The target is the Impact N-terminal domain-containing protein from the Terrabacteria group: MLLNEFELTIKKSKFIGLLYKIDTEEDIKKILSDVKGKHPKAKHFPYAYILGSSAGKTDDKEPHNSAGMQIYNILNYNNLNSHLLIIIRYFGGTKLGASNLLRTYLEVAKNVTKKITN

The starting design is a minibinder of 73 residues: QTLDDIIKLIIERLGIPEELFEEIEGLTKDEVYDVLDEMEESGELSDELVIKFIQVLVFADNLEEAMEILANQ

Folding the sequences together gives this model.
């Protein structure tokens, strides 16, 4: 179940954070498939989830520890068990430096989880 | 003003040379991110220090929150 969405654009790249409530690992597979189908021109789909004692993350070809780990840390910090957070990136033609890329993933994840911690 | 105080705290707690603070004092947060891009690319700061620097800048709204984040390393 989609709980929240937050969008941010920086240096022509668009980032869309999607926060889901999940019940099973099959929910994760279905949601990822549906999101990728709806965004065929997006370049990257980094994500993280926590489900019971299980957790997962991926950078989806972004630089190591720039996306997946940071998304996971935000889920964990906010105690968001049974949640999946996907951040969709469209490349806009202007290269982001490593610091701007990392802070952008963190800002999107922070803002999309903001209303849930209430 | 508050940003400059947070940056000074980061530099002190992470053991970063104080010269870095003078280069980024008075800058906006967006300008600080651009400077950090340059310093990481040039090798003046390690990736690990840049990551922690950015984590504090994104999550801390005040000095107390910055101290909390830095203490949890």

The site on the target is mostly helical. It runs from G97, in a loop, along a helix bearing A98, S99, N100, L102, R103, L106, E107 and K110, with Q70, I74 and the loop residue K11 nearby. The binder's third helix meets this surface with mainly polar side chains, and its fourth helix with mainly nonpolar ones.

All structures and effects on binding described here come from computation, not from measurement. Each mutant is made from the best design so far and compared with it.

## E40H and I54E

What happens when the binder takes E40H in helix 3 and I54E in helix 4? The mutant is a far poorer predicted binder, and neither edit is kept. Binder I54 rests against target S99, L102 and R103, while E40 only grazes target A98 and S99. The mutant cannot be placed reliably on the target. Burying a charge at position 54 is the likelier cause, although the two edits are not separated here.

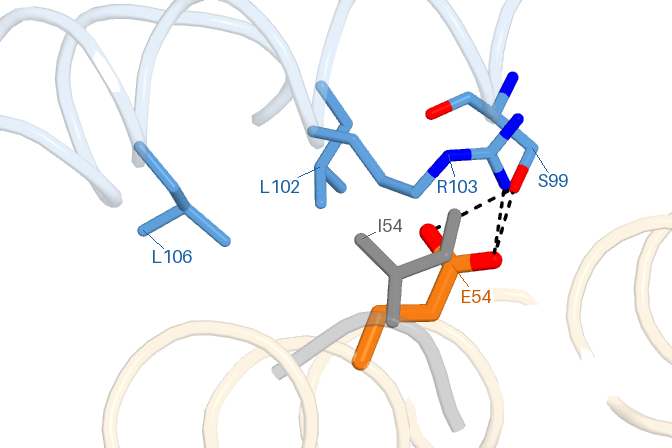
I54E is shown with the old side chain in gray, the new one in orange, and target S99, L102, R103 and L106 in blue. Throughout, dashed lines are the polar contacts of just the one model drawn; the discussion ignores those that don't recur across predictions.

## D61Q

How does D61Q, in a binder loop, fare? It is expected to hurt and is set aside. D61 lies just within reach of target K110, and the mutant's binding position is uncertain. Glutamine removes a negative charge, so a loose attraction to the lysine may be what is lost.

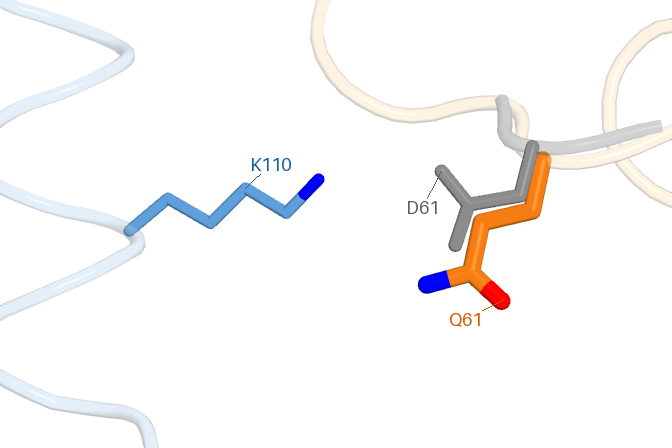
D61Q is overlaid on the starting pose, beside target K110.

## N62T

What does N62T do at the next loop position? It is predicted to be neutral, so the starting design stays. Neither asparagine nor threonine keeps up a contact with the target, which probably explains the tolerance. Elsewhere, binder D37 settles against target N100, with no evident benefit.

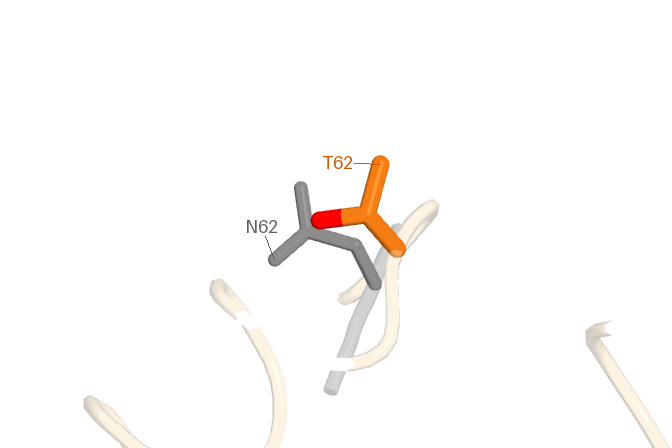
N62T is shown with no target residue near enough to draw.

## Y33E

What follows from Y33E in helix 3? This edit is predicted to be strongly deleterious and is dropped. The ring of binder Y33 lies against target R103, whereas the glutamate mutant has no dependable bound arrangement. An acid might seem a natural partner for arginine, but the result suggests that a broad aromatic face matters more at this position than an opposite charge.

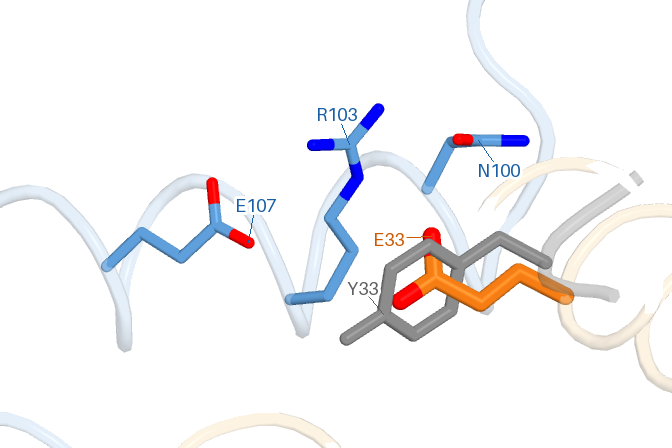
Y33E is overlaid on the starting pose, near target N100, R103 and E107.

## Y33N and I54F

How do Y33N and I54F behave together? They make a much poorer predicted binder and are discarded. Both original residues touch target R103, and I54 also meets target S99 and L102. The new contacts cannot be trusted. Asparagine gives up the ring at position 33, while phenylalanine may crowd position 54, so either or both could be responsible.

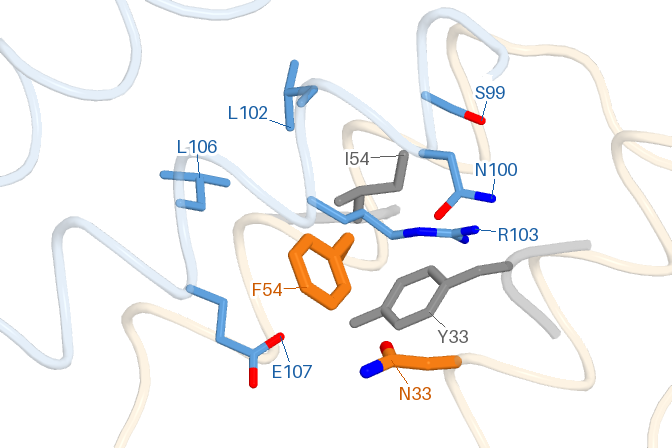
I54F and Y33N appear with target S99, N100, L102, R103, L106 and E107.

## L36V and F59V

What if valine enters both helices, through L36V and F59V? The pair is expected to hurt greatly and is not carried forward. Binder F59 covers target I74, L106 and K110, while L36 only brushes target S99. No reliable complex emerges for the mutant. Both side chains shrink, plausibly leaving gaps in the packing, but the share of each is unknown.

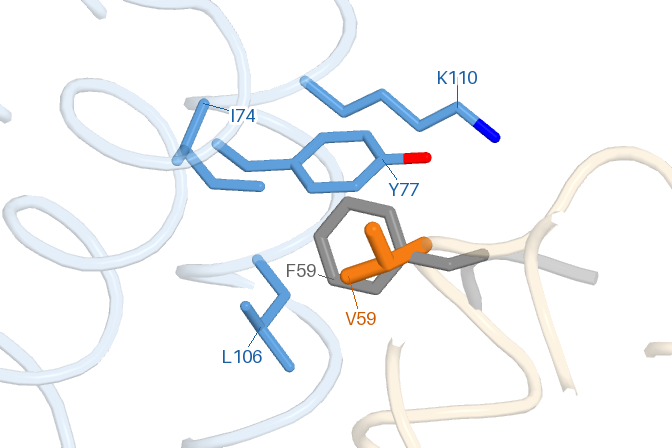
F59V is shown facing target I74, Y77, L106 and K110.

## V58Q

How does helix 4 respond to V58Q? The result is a far poorer predicted binder, so valine stays. Binder V58 nestles among target R103, L106 and E107 and makes a backbone hydrogen bond to target K110. Where the mutant would sit is unclear. Despite the charged neighbors, this spot seems to suit a small nonpolar group, perhaps because leucine and the carbon stems of those neighbors line it.

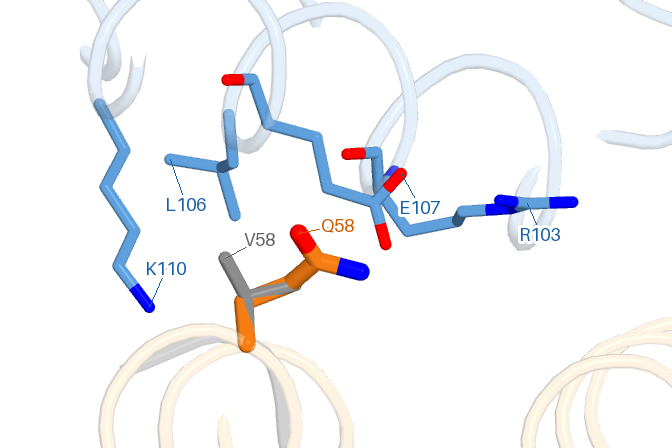
V58Q is overlaid on the starting pose, among target R103, L106, E107 and K110.

## D34N

What comes of D34N, which turns an acid in helix 3 into its amide? It is predicted to be deleterious and is left out. Binder D34 forms a salt bridge with target K11 and a hydrogen bond with target N100; the mutant's contacts are unresolved. Asparagine has a similar shape and can still form hydrogen bonds, which points to the missing charge as the cost.

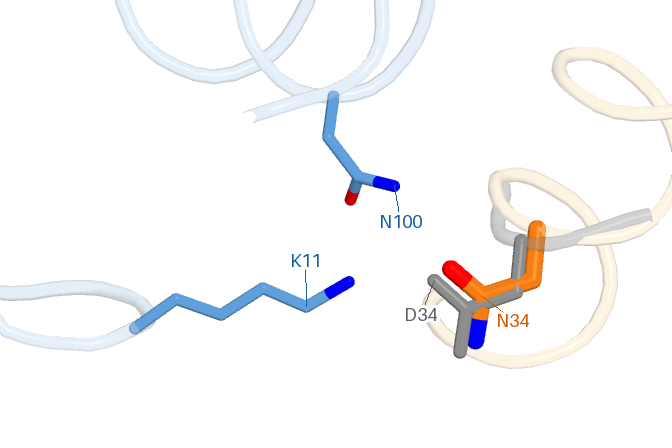
D34N is overlaid on the starting pose, next to target K11 and N100.

## L36Q

What is the effect of L36Q in helix 3? It is expected to hurt badly, and leucine is retained. Binder L36 has only a glancing contact with target S99, yet the mutant finds no convincing position on the target. So light a contact does not explain the loss. One possibility is that leucine supports the binder's own helix packing, which a polar amide would do less well.

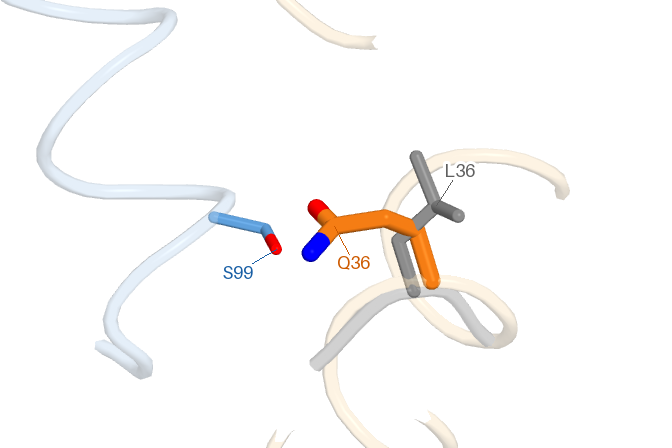
L36Q is overlaid on the starting pose, close to target S99.

## L36Q and F59W

What happens when L36Q is joined by F59W? The combination is predicted to be strongly deleterious and is rejected. Tryptophan puts a larger ring where binder F59 meets target I74, L106 and K110, but the mutant's placement is too uncertain to describe. L36Q already carries a large penalty alone, so this shows only that tryptophan does not rescue it.

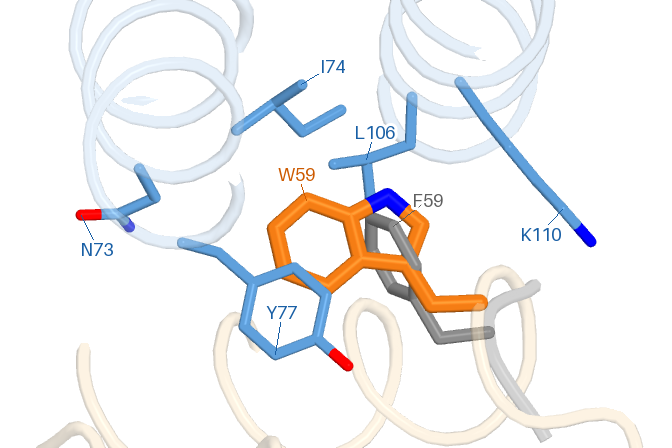
F59W appears alongside target N73, I74, Y77, L106 and K110.

## I54M

How does I54M, an exchange of one nonpolar residue for another, turn out? It gives a much poorer predicted binder and is not adopted. Isoleucine fits against target S99, L102 and R103, while no clear fit is found with methionine. Nonpolar character alone is apparently not enough, and the longer, unbranched chain may be an awkward shape for this space.

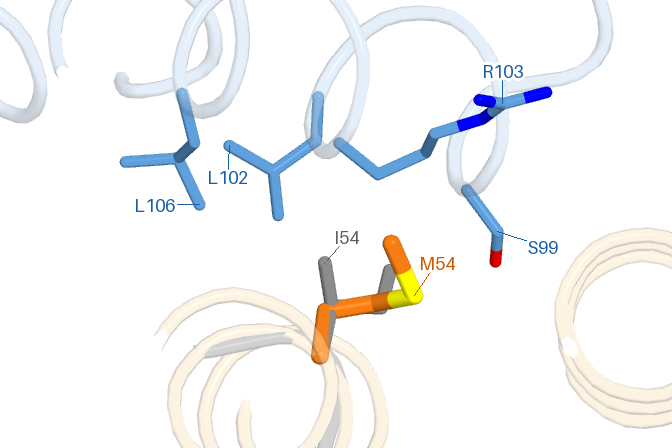
I54M is overlaid on the starting pose, against target S99, L102, R103 and L106.

## Q55R

What does Q55R bring to helix 4? It is expected to hurt, so glutamine remains. Binder Q55 forms a hydrogen bond with target Q70, and the arginine mutant yields no trustworthy contacts. Arginine is longer and charged, and its side chain donates hydrogen bonds without accepting them, so it may be unable to reproduce the pairing of the amides.

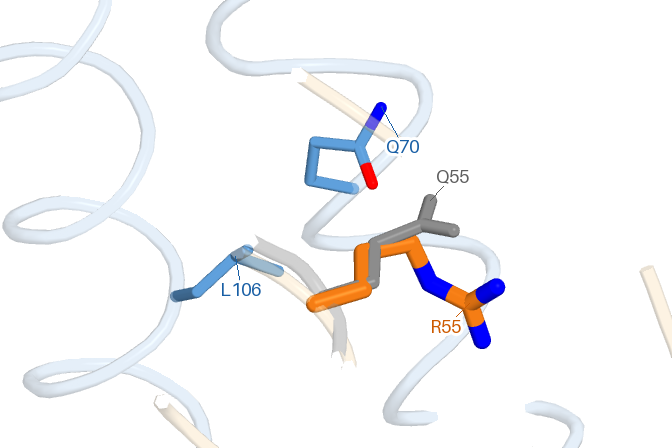
Q55R is overlaid on the starting pose, near target Q70 and L106.

## D61E

What about D61E in the loop? This edit is predicted to be neutral, and the starting design is still the best design so far. Glutamate skims target K110 much as aspartate does. Since glutamine is about the same size as glutamate but fares worse, the negative charge seems to count for more than side-chain length.

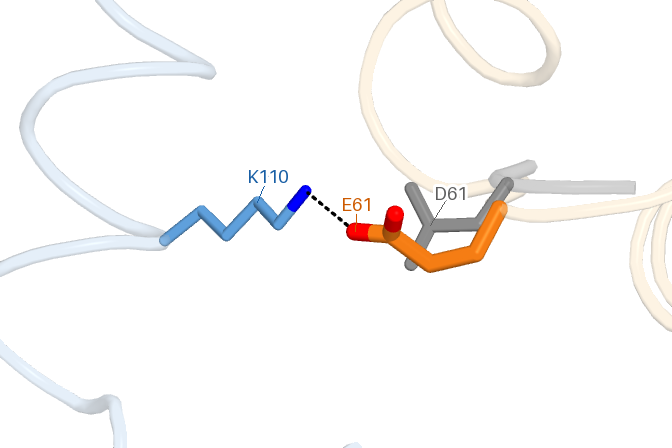
D61E is shown beside target K110.

## Y33H and V58D

How does a mutant with Y33H and V58D compare? It is a far poorer predicted binder and goes no further. Binder Y33 and V58 both lean on target R103, and their replacements cannot be located with confidence. Aspartate may be costly to bury near target L106 and the like-charged E107, in keeping with V58Q, but the smaller histidine ring could also contribute.

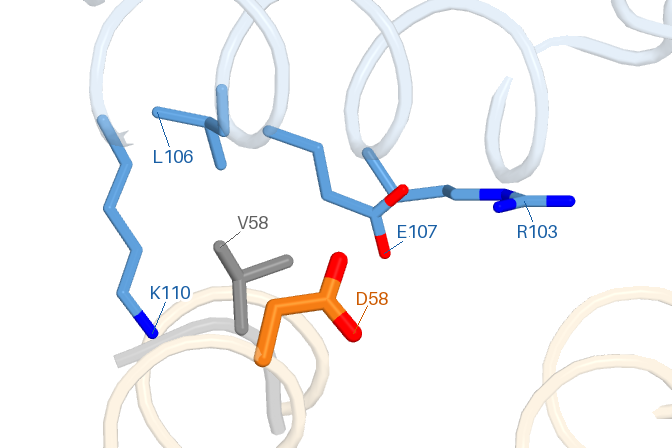
V58D is overlaid on the starting pose, with target R103, L106, E107 and K110.

## I54V

What results from I54V, which trims the side chain by one carbon? It makes a better predicted binder, which becomes the best design so far. Valine keeps the contacts with target S99, L102 and R103. In addition, binder Y33 gains a backbone hydrogen bond to target S99, and binder V50 comes to rest on that same serine.

The shorter side chain may let both helices sit closer to the target. Read with the glutamate, phenylalanine and methionine mutants, this suggests a tight space suited to a small, branched, nonpolar residue.

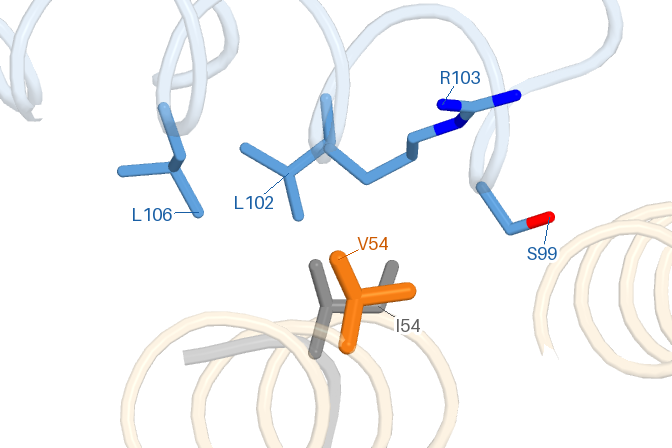
I54V is shown against target S99, L102, R103 and L106.

## Y33E and D37N

With V54 in place, what do Y33E and D37N do? They are expected to hurt severely, and both are dropped. Before the edits, binder Y33 engages target S99 and R103, while D37 touches target G97 and forms hydrogen bonds with target A98, S99 and N100. Afterward, the bound arrangement is in doubt. Y33E is very costly by itself in the starting design, so the effect of D37N cannot be read from this pair.

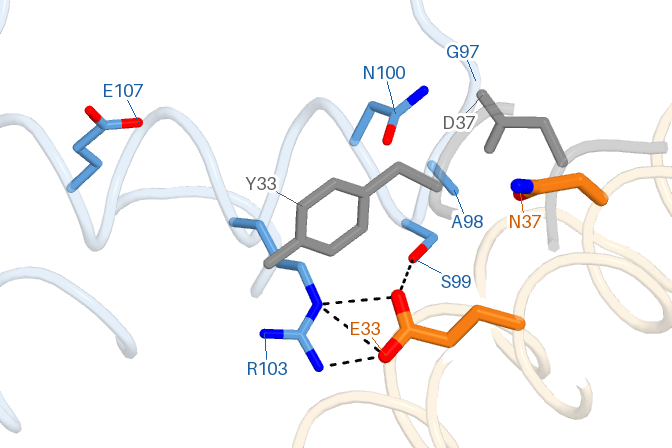
D37N and Y33E appear with target G97, A98, S99, N100, R103 and E107.

## V50M

What does V50M change in helix 4? It is predicted to be strongly beneficial and joins I54V in the best design so far. Valine reaches only target S99, whereas methionine spreads over target A98, S99 and L102. Its long, flexible chain probably covers nonpolar surface that valine leaves open. The contrast with I54M shows how much the value of a side chain depends on where it sits.

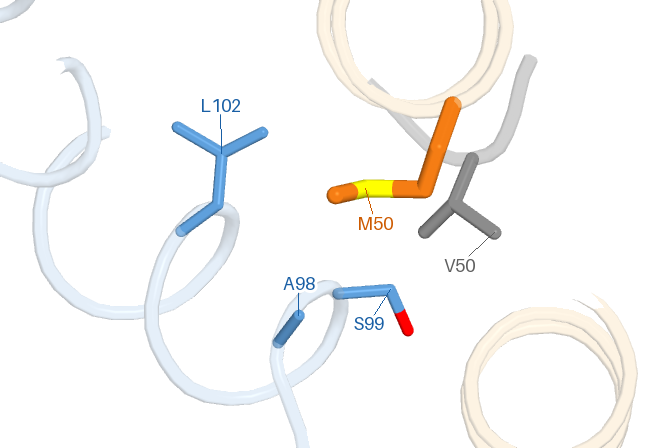
V50M is shown with target A98, S99 and L102.

## D37S

How does the design fare with D37S in helix 3? It becomes a much poorer predicted binder, so aspartate is kept. Binder D37 lies against target G97 and S99, with hydrogen bonds to the backbone of target A98, S99 and N100 and to the side chains of S99 and N100. Serine retains the G97 contact and the bonds to A98 and S99, but loses the bonds to N100 and the packing against S99.

These target residues begin a helix, where exposed backbone NH groups generally welcome a negative charge. A short, neutral hydroxyl is probably an incomplete substitute for the carboxylate.

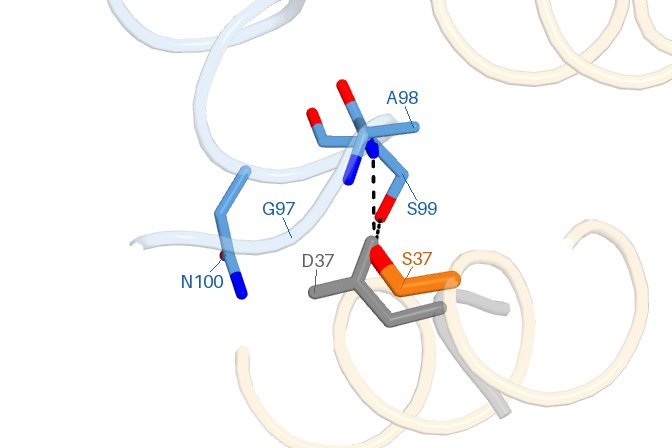
D37S is shown next to target G97, A98, S99 and N100.

## E38K and E40V

What happens when helix 3 receives E38K and E40V? The pair is expected to help, and both edits are carried forward. Position 38 has no lasting target contact with either side chain, and V40 touches target A98 more lightly than E40 does. Meanwhile, binder L36 gains packing against target S99 as binder D37 loses it. These shifts do not clearly explain the gain. A less negative binder surface might play a part, but neither edit can be credited alone.

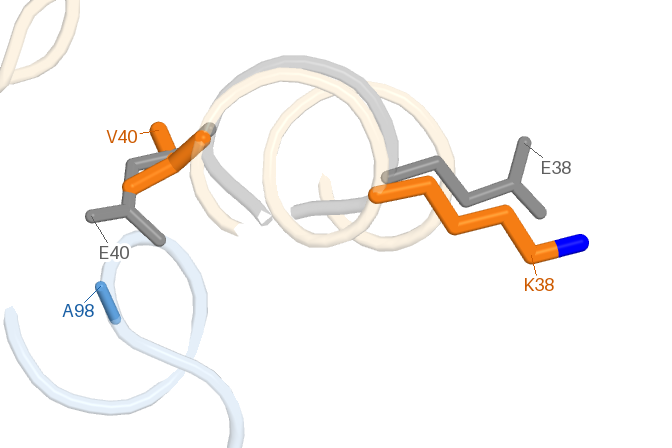
E40V and E38K are shown with target A98.

## The final design and what the target favors

The best design overall carries E38K, E40V, V50M and I54V. It is a far better predicted binder than the start, and its interface is modelled with confidence. Its sequence is: QTLDDIIKLIIERLGIPEELFEEIEGLTKDEVYDVLDKMVESGELSDELMIKFVQVLVFADNLEEAMEILANQ

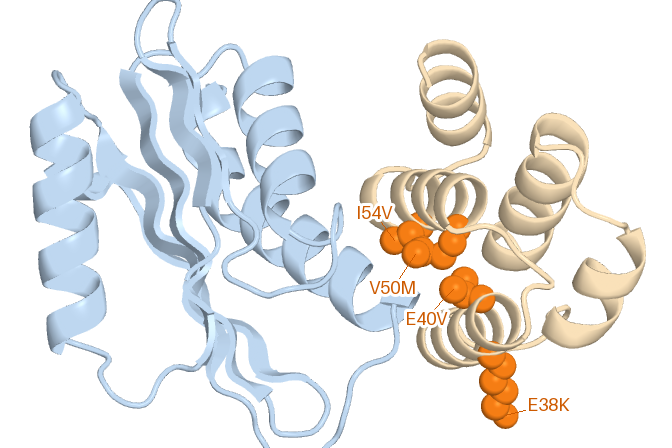
The whole final complex shows the target in pale blue and the binder in pale orange, with side chains that differ from the start as orange spheres.

On binder helix 3, the predictions favor aspartate at 37 to cap the target helix at A98 to N100, an acid at 34 for target K11, and tyrosine at 33 against target R103. Binder D30 also forms a salt bridge with R103, though it is never varied. Leucine is preferred at 36, and K38 and V40 are supported only as a pair.

On helix 4, they favor nonpolar side chains sized to each spot: a long methionine at 50 reaching target A98 and L102, and compact valines at 54 and 58 along target L102, R103 and L106. Glutamine at 55 suits target Q70. Binder I51 and F59 complete the nonpolar face, although I51 is untested and F59 is changed only alongside other edits. At loop position 61, either acid serves near target K110.

The predictions argue against longer or polar side chains at binder positions 54 and 58, glutamine at 36, arginine at 55, loss of the ring at 33, and removal of the negative charge at 34, 37 or 61.